Biochemist: The target is WhiB, a transcriptional regulator from Actinomycetota, and the binder is a nanobody. Both are numbered sequentially, without antibody conventions.

Target, possibly a single domain: MAALPDDSWEHKAACRGPQSQVFFPPPRFERKDEKLSREGRAKAICGQCSVIKDCLSYALDIREPHGIWGGANEAERRQVLLTRDIQAAS

Starting nanobody: QVQLVESGGGLVQVGGSLRLSCVVSGSIPSNYGIGWYRQAPGKRREMVADIYVADYTIYAGSVKGRFTISRDNAKKTSYLQMNNVKPEDTGVYYCRLLDDDDYWGQGTQVTVSS

The two are predicted to dock like this:
């Protein structure tokens, strides 16, 4: 995306700021309270983001498995995708 | 440590309306997804509606257009507005925190009478 990003929603994403590490689990064991604290911070940043809906839609469309996108963690996006897949198959 | 408590269940006539509430307590941020599920006697628990950050919502086909899910992040509460209820809406309604760990409420009974 480095070649084209002037007015794209990716350019405006709040998660490109200095707190970007909160959007991904660390490479080590994470206690539940640590996970809740980290994800709460990431989701709060997403809540201030003007392109939150575009970000979530993109992550769902590409079935992104990692990190918090559009305020939704991995489990939340898996649930959305599962529900959509079941409804599409009916 | 995290608890979900449903309320608002009861007896409602066919075609009527009922509003369920789910209060989340404990050391948890208010911006996690919340889901409503229901279970009729002898049936599996099924999804009714989910709400995520940015108020992204998903409804089961059987309730779409009749039920509305909402949330008040300041009160850590989700609401399920049930309109035009049908006999098949009878069951125990549970709220769930949408995360890797299963956090469920105790359930609230909804009975639709004809």
């Amino acid at each position: 995306m480095a070649a084209l990003p002037d007015d794209s929603w990716e350019h405006k994403a709040a998660c490109r700021g200095p707190q970007s590490q909160v959007f991904f689990p660390p490479p080590r064991f994470e206690r539940k309270d640590e996970k809740l604290s980290r994800e709460g911070r990431a989701k709060a940043i997403c809540g201030q983001c003007s392109v939150i809906k575009d970000c979530l839609s993109y992550a769902l469309d590409i079935r992104e498995p990692h990190g918090i996108w559009g305020g939704a963690n991995e489990a939340e996006r898996r649930q959305v995708l599962l529900t959509r897949d079941i409804q599409a198959a009916s | 440590q995290v608890q979900l408590v449903e309320s608002g269940g009861g007896l409602v006539q066919v075609g009527g309306s009922l509003r369920l509430s789910c209060v989340v307590s404990g050391s948890i941020p208010s911006n996690y997804g919340i889901g409503w599920y229901r279970q009729a006697p002898g049936k599996r628990r099924e999804m009714v509606a989910d709400i995520y950050v940015a108020d992204y919502t998903i409804y089961a086909g059987s309730v779409k257009g009749r039920f509305t899910i909402s949330r008040d992040n300041a009160k850590k509460t989700s609401y399920l507005q049930m309109n035009n209820v049908k006999p098949e809406d009878t069951g125990v309604y549970y709220c769930r925190l949408l995360d890797d760990d299963d956090y469920w409420g105790q359930g609230t009974q909804v009975t639709v009478s004809s």

What is the site like?

Structural biologist: It is mostly helical, with a loop from Gly70 to Asn73, and mixes nonpolar residues such as Leu36 and Val80 with many charged ones. The structures and binding effects are all model predictions, so experiments could disagree.

Biochemist: One variant combines Y32S in CDR1 with D101Y in CDR3. Tyr32 lies against the target's Leu36, Glu39 and Lys43, hydrogen-bonding to Glu39, while Asp101 forms a salt bridge with target Lys32. Does the pair weaken or strengthen the association?

Structural biologist: It is predicted to weaken it, so the starting sequence remains the working design. Ser32 only grazes the target, and Tyr101 rests on target Lys32, Lys35 and Leu36 without a salt bridge. Losing either the ring or the charge could be responsible.

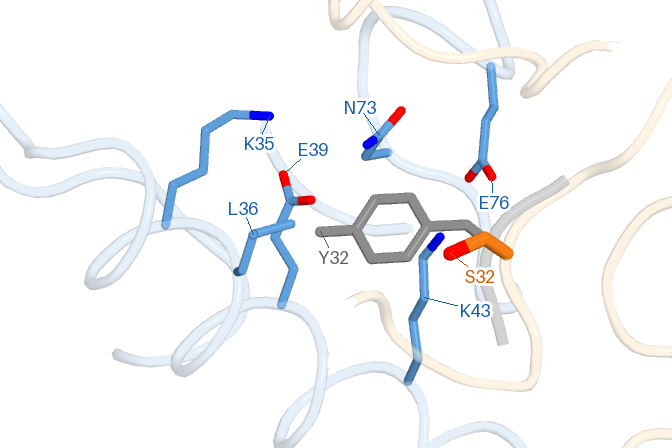
Y32S near target Leu36, Glu39 and Lys43, with the old side chain gray, the new one orange and target residues blue. Only one of the repeated predictions is pictured each time, with dashes for its possible hydrogen bonds; the discussion ignores those that don't recur across predictions.

Biochemist: Val53 in CDR2 sits against target Gly71. Would you classify binding with V53S as increased, decreased or unchanged?

Structural biologist: Greatly decreased in the prediction, with no reliable placement of the nanobody. Serine gives up nonpolar surface, but without a pose the cause is uncertain.

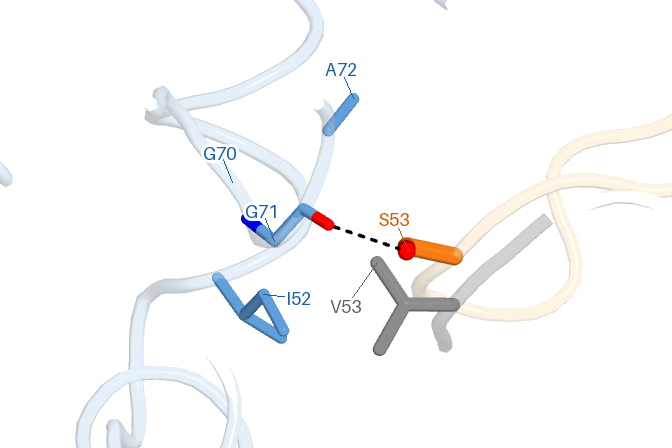
V53S beside target Gly70, Gly71 and Ala72.

Biochemist: Pro29 in CDR1 touches target Leu36 and Gly40. Does P29V gain or lose affinity?

Structural biologist: It gains predicted affinity and becomes the working design. Val29 keeps the Leu36 contact, and neighboring Ile28 now reaches target Ser37 and Gly40. Removing proline's backbone constraint may let the loop settle against the helix.

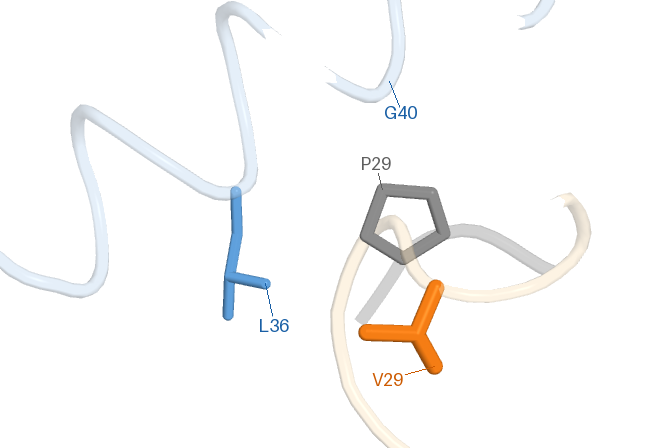
P29V with target Leu36 and Gly40.

Biochemist: Ala54 in CDR2 rests on target Ile52. Is the A54F variant a weaker or stronger partner?

Structural biologist: Much weaker, the model suggests. Phe54 reaches target Ile52, Lys53 and Leu56, but the binder's Tyr56 loses its contact with Leu56. The new ring probably crowds out a useful neighbor.

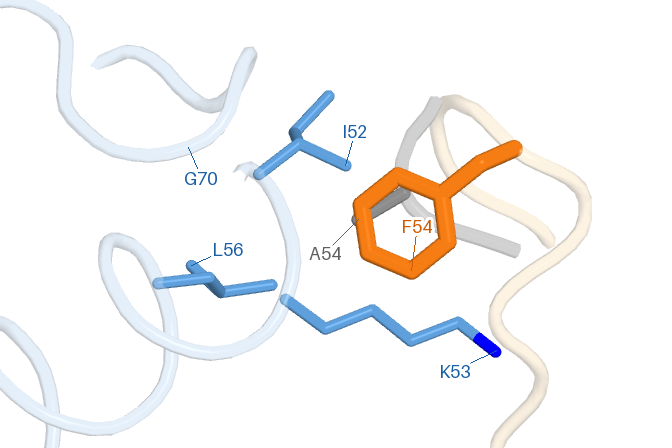
A54F among target Ile52, Lys53 and Leu56.

Biochemist: Take Y56R with L98P. Tyr56 in CDR2 covers target Leu56 and Val80 and hydrogen-bonds to Arg84, while Leu98 in CDR3 only brushes target Glu76 and Gln79. Is the combination likely to harm binding?

Structural biologist: Yes, it is predicted to be very harmful, and no credible pose emerges. Arginine would put positive charge near target Arg84, and proline could distort CDR3. Their effects cannot be separated here.

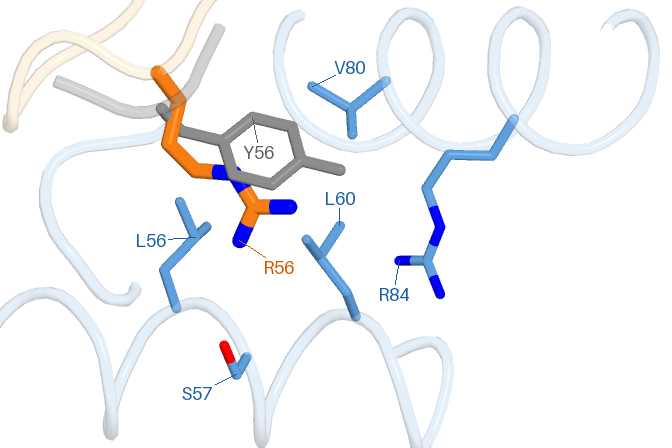
Y56R near target Leu56, Val80 and Arg84.

Biochemist: Now V53S is paired with L98I. Val53 still touches target Gly71, and Leu98 makes little contact. Does this weaken or strengthen the association?

Structural biologist: It strengthens it in the model, and both changes join P29V in the working design. Ser53 stays against Gly71 and hydrogen-bonds to the backbone of target Gly70. Ile98 packs against target Glu76 and Gln79, although Ile28 leaves target Gly40. Since V53S alone fared so badly, serine's effect apparently depends on context, perhaps Ile98, Val29 or both.

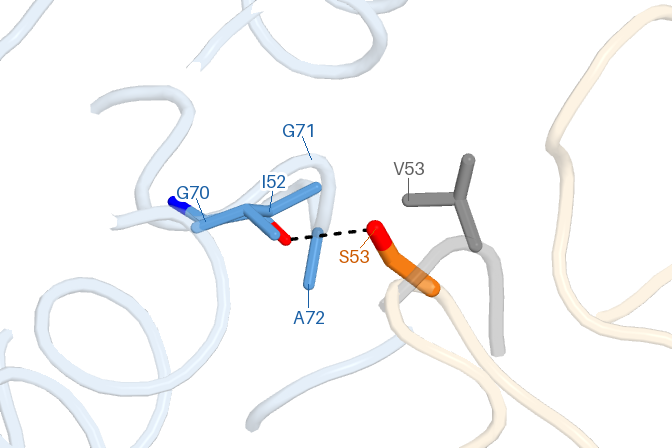
V53S next to target Gly70 and Gly71.

Biochemist: Tyr32 lies on target Leu36 and Lys43 and hydrogen-bonds to Glu39. How would you classify binding with Y32F?

Structural biologist: Increased, by prediction, so Phe32 is carried forward. Its ring contacts target Leu36, Glu39, Gly40 and Lys43. The binder's Asp99 loses a hydrogen bond to target Asn73, but also escapes the like charge of Glu39. Ring packing seems to matter more here than the hydroxyl.

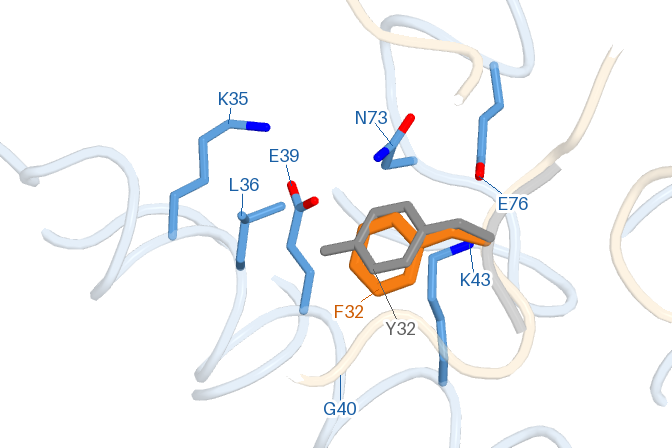
Y32F against target Leu36, Glu39, Gly40 and Lys43.

Biochemist: Asp100 in CDR3 forms a salt bridge with target Arg78. Does D100L gain or lose affinity?

Structural biologist: It loses a great deal of predicted affinity, and the model cannot place it reliably. Leucine cannot pair with arginine, which suggests that this bridge helps anchor CDR3.

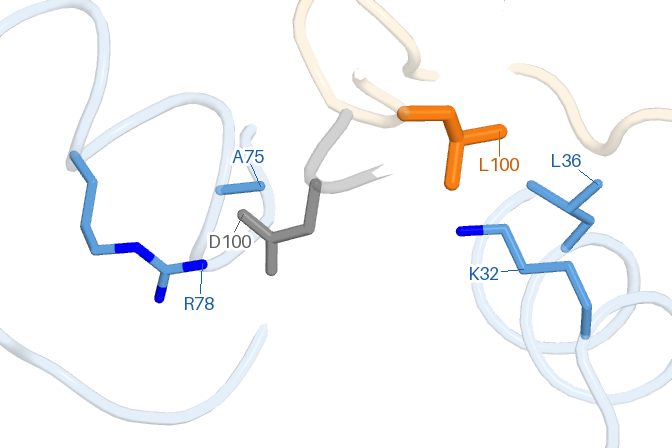
D100L overlaid on the working design's pose, near target Ala75 and Arg78.

Biochemist: Ser30 in CDR1 just skims target Lys43. Does S30K make a weaker or stronger partner?

Structural biologist: A far weaker one, as modelled, with no convincing pose. Little direct contact is at stake, so the problem may be a long, positive side chain arriving near target Lys43 and Arg41.

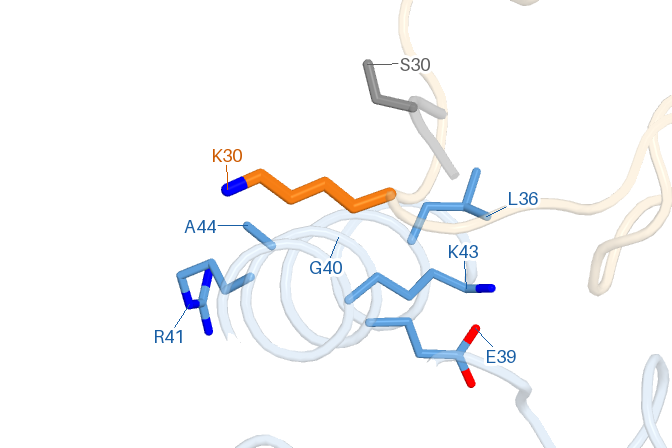
S30K overlaid on the working design's pose, near target Gly40, Arg41 and Lys43.

Biochemist: Phe32 spans target Leu36, Glu39, Gly40 and Lys43. Is F32S likely to be harmful?

Structural biologist: Yes, severely so in the prediction, which yields no dependable complex. Serine is probably too small to cover that stretch of helix, consistent with its scant contact when paired with D101Y.

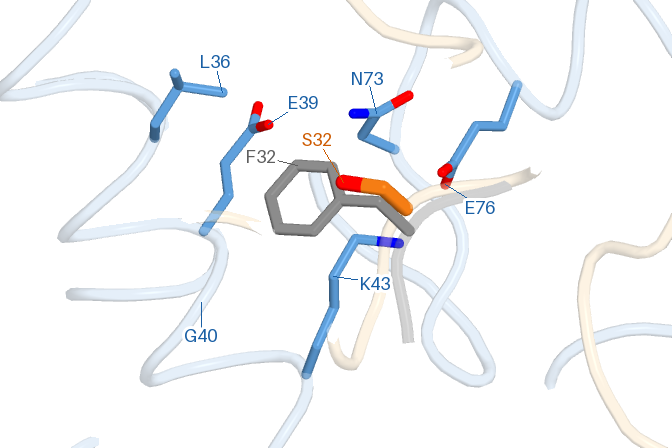
F32S overlaid on the working design's pose, by target Leu36, Glu39 and Lys43.

Biochemist: Consider D55Y with D101Y. Asp55 in CDR2 has no lasting target contact, and Asp101 pairs with target Lys32. Is the association weakened or strengthened?

Structural biologist: Greatly weakened, the model predicts. Tyr55 meets target Lys53, and Tyr101 meets target Lys32 and Lys35. However, both Asp99 and position 101 lose their salt bridges to Lys32, and Ser53 lets go of the target loop. The added rings apparently cannot compensate, though neither change can be blamed alone.

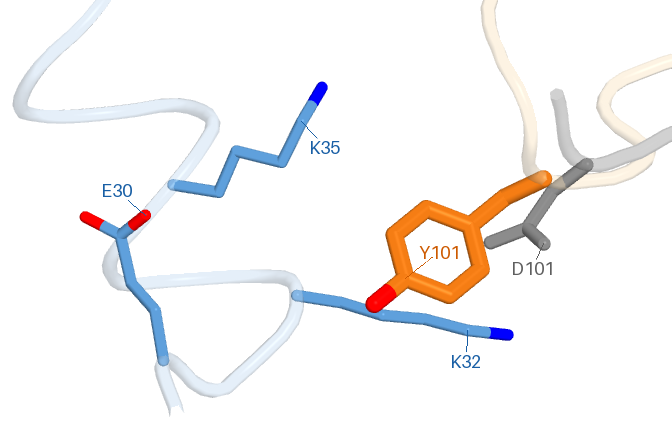
D101Y beside target Glu30, Lys32 and Lys35.

Biochemist: F32K replaces the ring lying between target Leu36, Glu39, Gly40 and Lys43. Is binding increased, decreased or unchanged?

Structural biologist: Predicted binding is sharply decreased, and the pose is unresolved. Lysine might seem a match for Glu39, but it lacks a flat packing surface and would also sit near the positive Lys43.

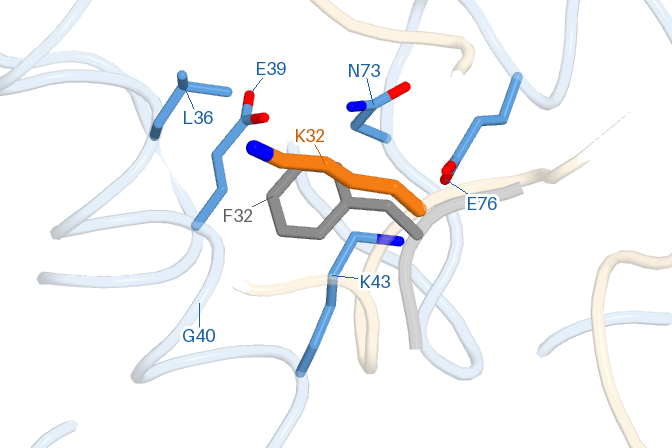
F32K overlaid on the working design's pose, near target Leu36, Glu39 and Lys43.

Biochemist: Gly33 in CDR1 hydrogen-bonds through its backbone to target Glu76. Does G33H gain or lose affinity?

Structural biologist: It loses heavily in computed affinity. His33 hydrogen-bonds to target Glu76 and the Gly71 backbone, and touches Ala72. Meanwhile, the binder's Asn31 loses its backbone hydrogen bond to target Lys43, and Phe32 comes off target Leu36 and Glu39. Making room for histidine probably pushes CDR1 out of place.

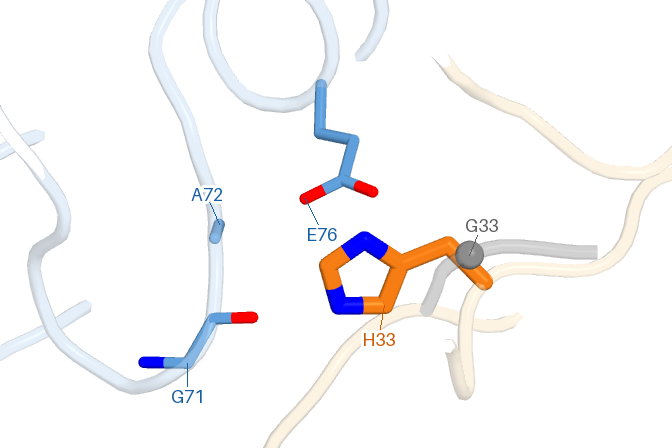
H-for-G change G33H with target Gly71, Ala72 and Glu76.

Biochemist: What about Y52L with D101Y? Tyr52 in CDR2 rests on target Glu76 and Val80, and Asp101 has its bridge to target Lys32. Is this a weaker or stronger partner?

Structural biologist: Apparently neither in the prediction, so the working design stands. Leu52 retains only Glu76, and Ser53 loses its bond to target Gly70. Tyr101 lies along target Arg31, Lys32 and Lys35 and hydrogen-bonds to the Glu30 backbone, while framework Tyr37 bonds to target Gln79. Gains and losses may cancel, so Asp101 seems replaceable in some settings.

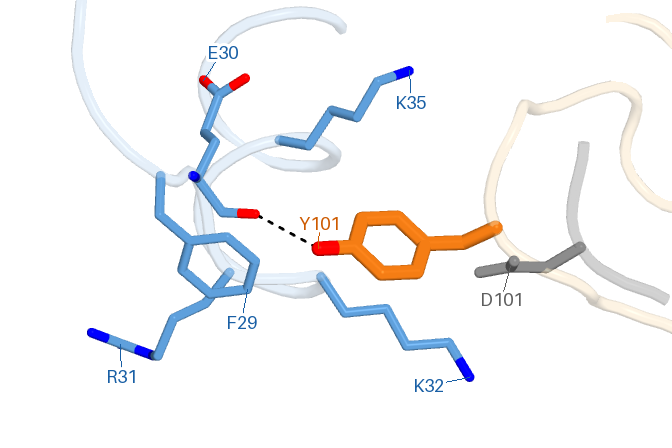
D101Y along target Glu30, Arg31, Lys32 and Lys35.

Biochemist: Ile28 in CDR1 now makes only glancing contact with target Leu36. Is I28K likely to be harmful?

Structural biologist: Yes, it is expected to be very harmful. Lys28 finds no stable partner, the nanobody shifts, and Asp99 loses its salt bridge with target Lys32. The small contact Ile28 made does not explain so large an effect.

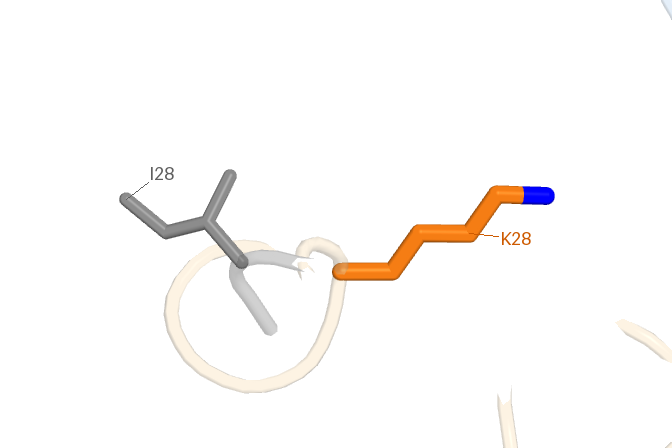
I28K with the earlier binder overlaid on the variant's pose, and no target residue close enough to draw.

Biochemist: Tyr56 packs against target Leu56 and Val80 and hydrogen-bonds to Arg84. Does Y56E weaken or strengthen the association?

Structural biologist: It weakens it drastically in the model, leaving no trustworthy pose. Glutamate could in principle pair with Arg84, but would cover the nonpolar patch poorly. The variant containing Y56R also fared badly, which fits a need for the ring.

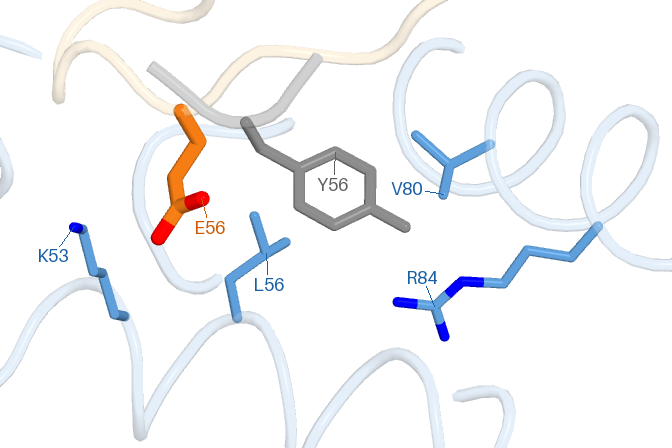
Y56E near target Leu56, Val80 and Arg84.

Biochemist: Which design comes out best overall, and what does this target want from a binder?

Structural biologist: The best carries P29V, Y32F, V53S and L98I. It has a confidently modelled interface and is predicted to bind far better than the start.

Final nanobody: QVQLVESGGGLVQVGGSLRLSCVVSGSIVSNFGIGWYRQAPGKRREMVADIYSADYTIYAGSVKGRFTISRDNAKKTSYLQMNNVKPEDTGVYYCRLIDDDDYWGQGTQVTVSS

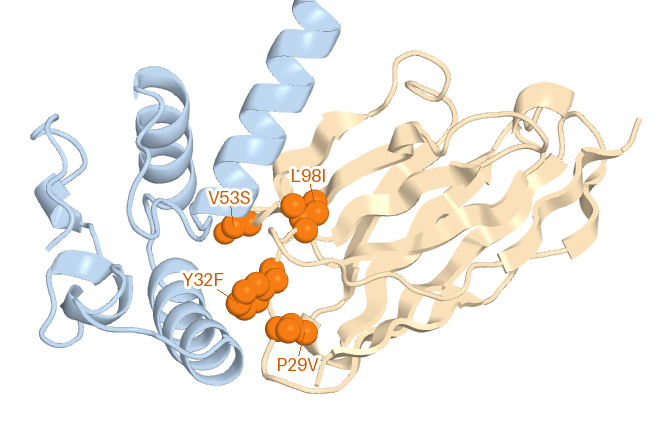
The whole final complex, with the target pale blue, the binder pale orange and side chains differing from the start as orange spheres.

Structural biologist: The predictions favor aromatic rings at two binder positions: Phe32 against the helix bearing target Leu36 and Lys43, and Tyr56 across target Leu56 and Val80. They favor small residues nearby, with Gly33 allowing a backbone bond to target Glu76 and Ala54 leaving room for Tyr56. Valine is preferred to proline at 29, and Ser53 at the target's glycine loop is favored in company with Ile98.

They also favor an acidic CDR3, with Asp100 facing target Arg78, and Asp99 and the more negotiable Asp101 facing target Lys32. They argue against lysine at binder positions 28, 30 and 32, bulk at 33 or 54, and trading the rings at 32 or 56 for small or charged side chains. Extra contacts at one position tend not to help when they displace those already around it.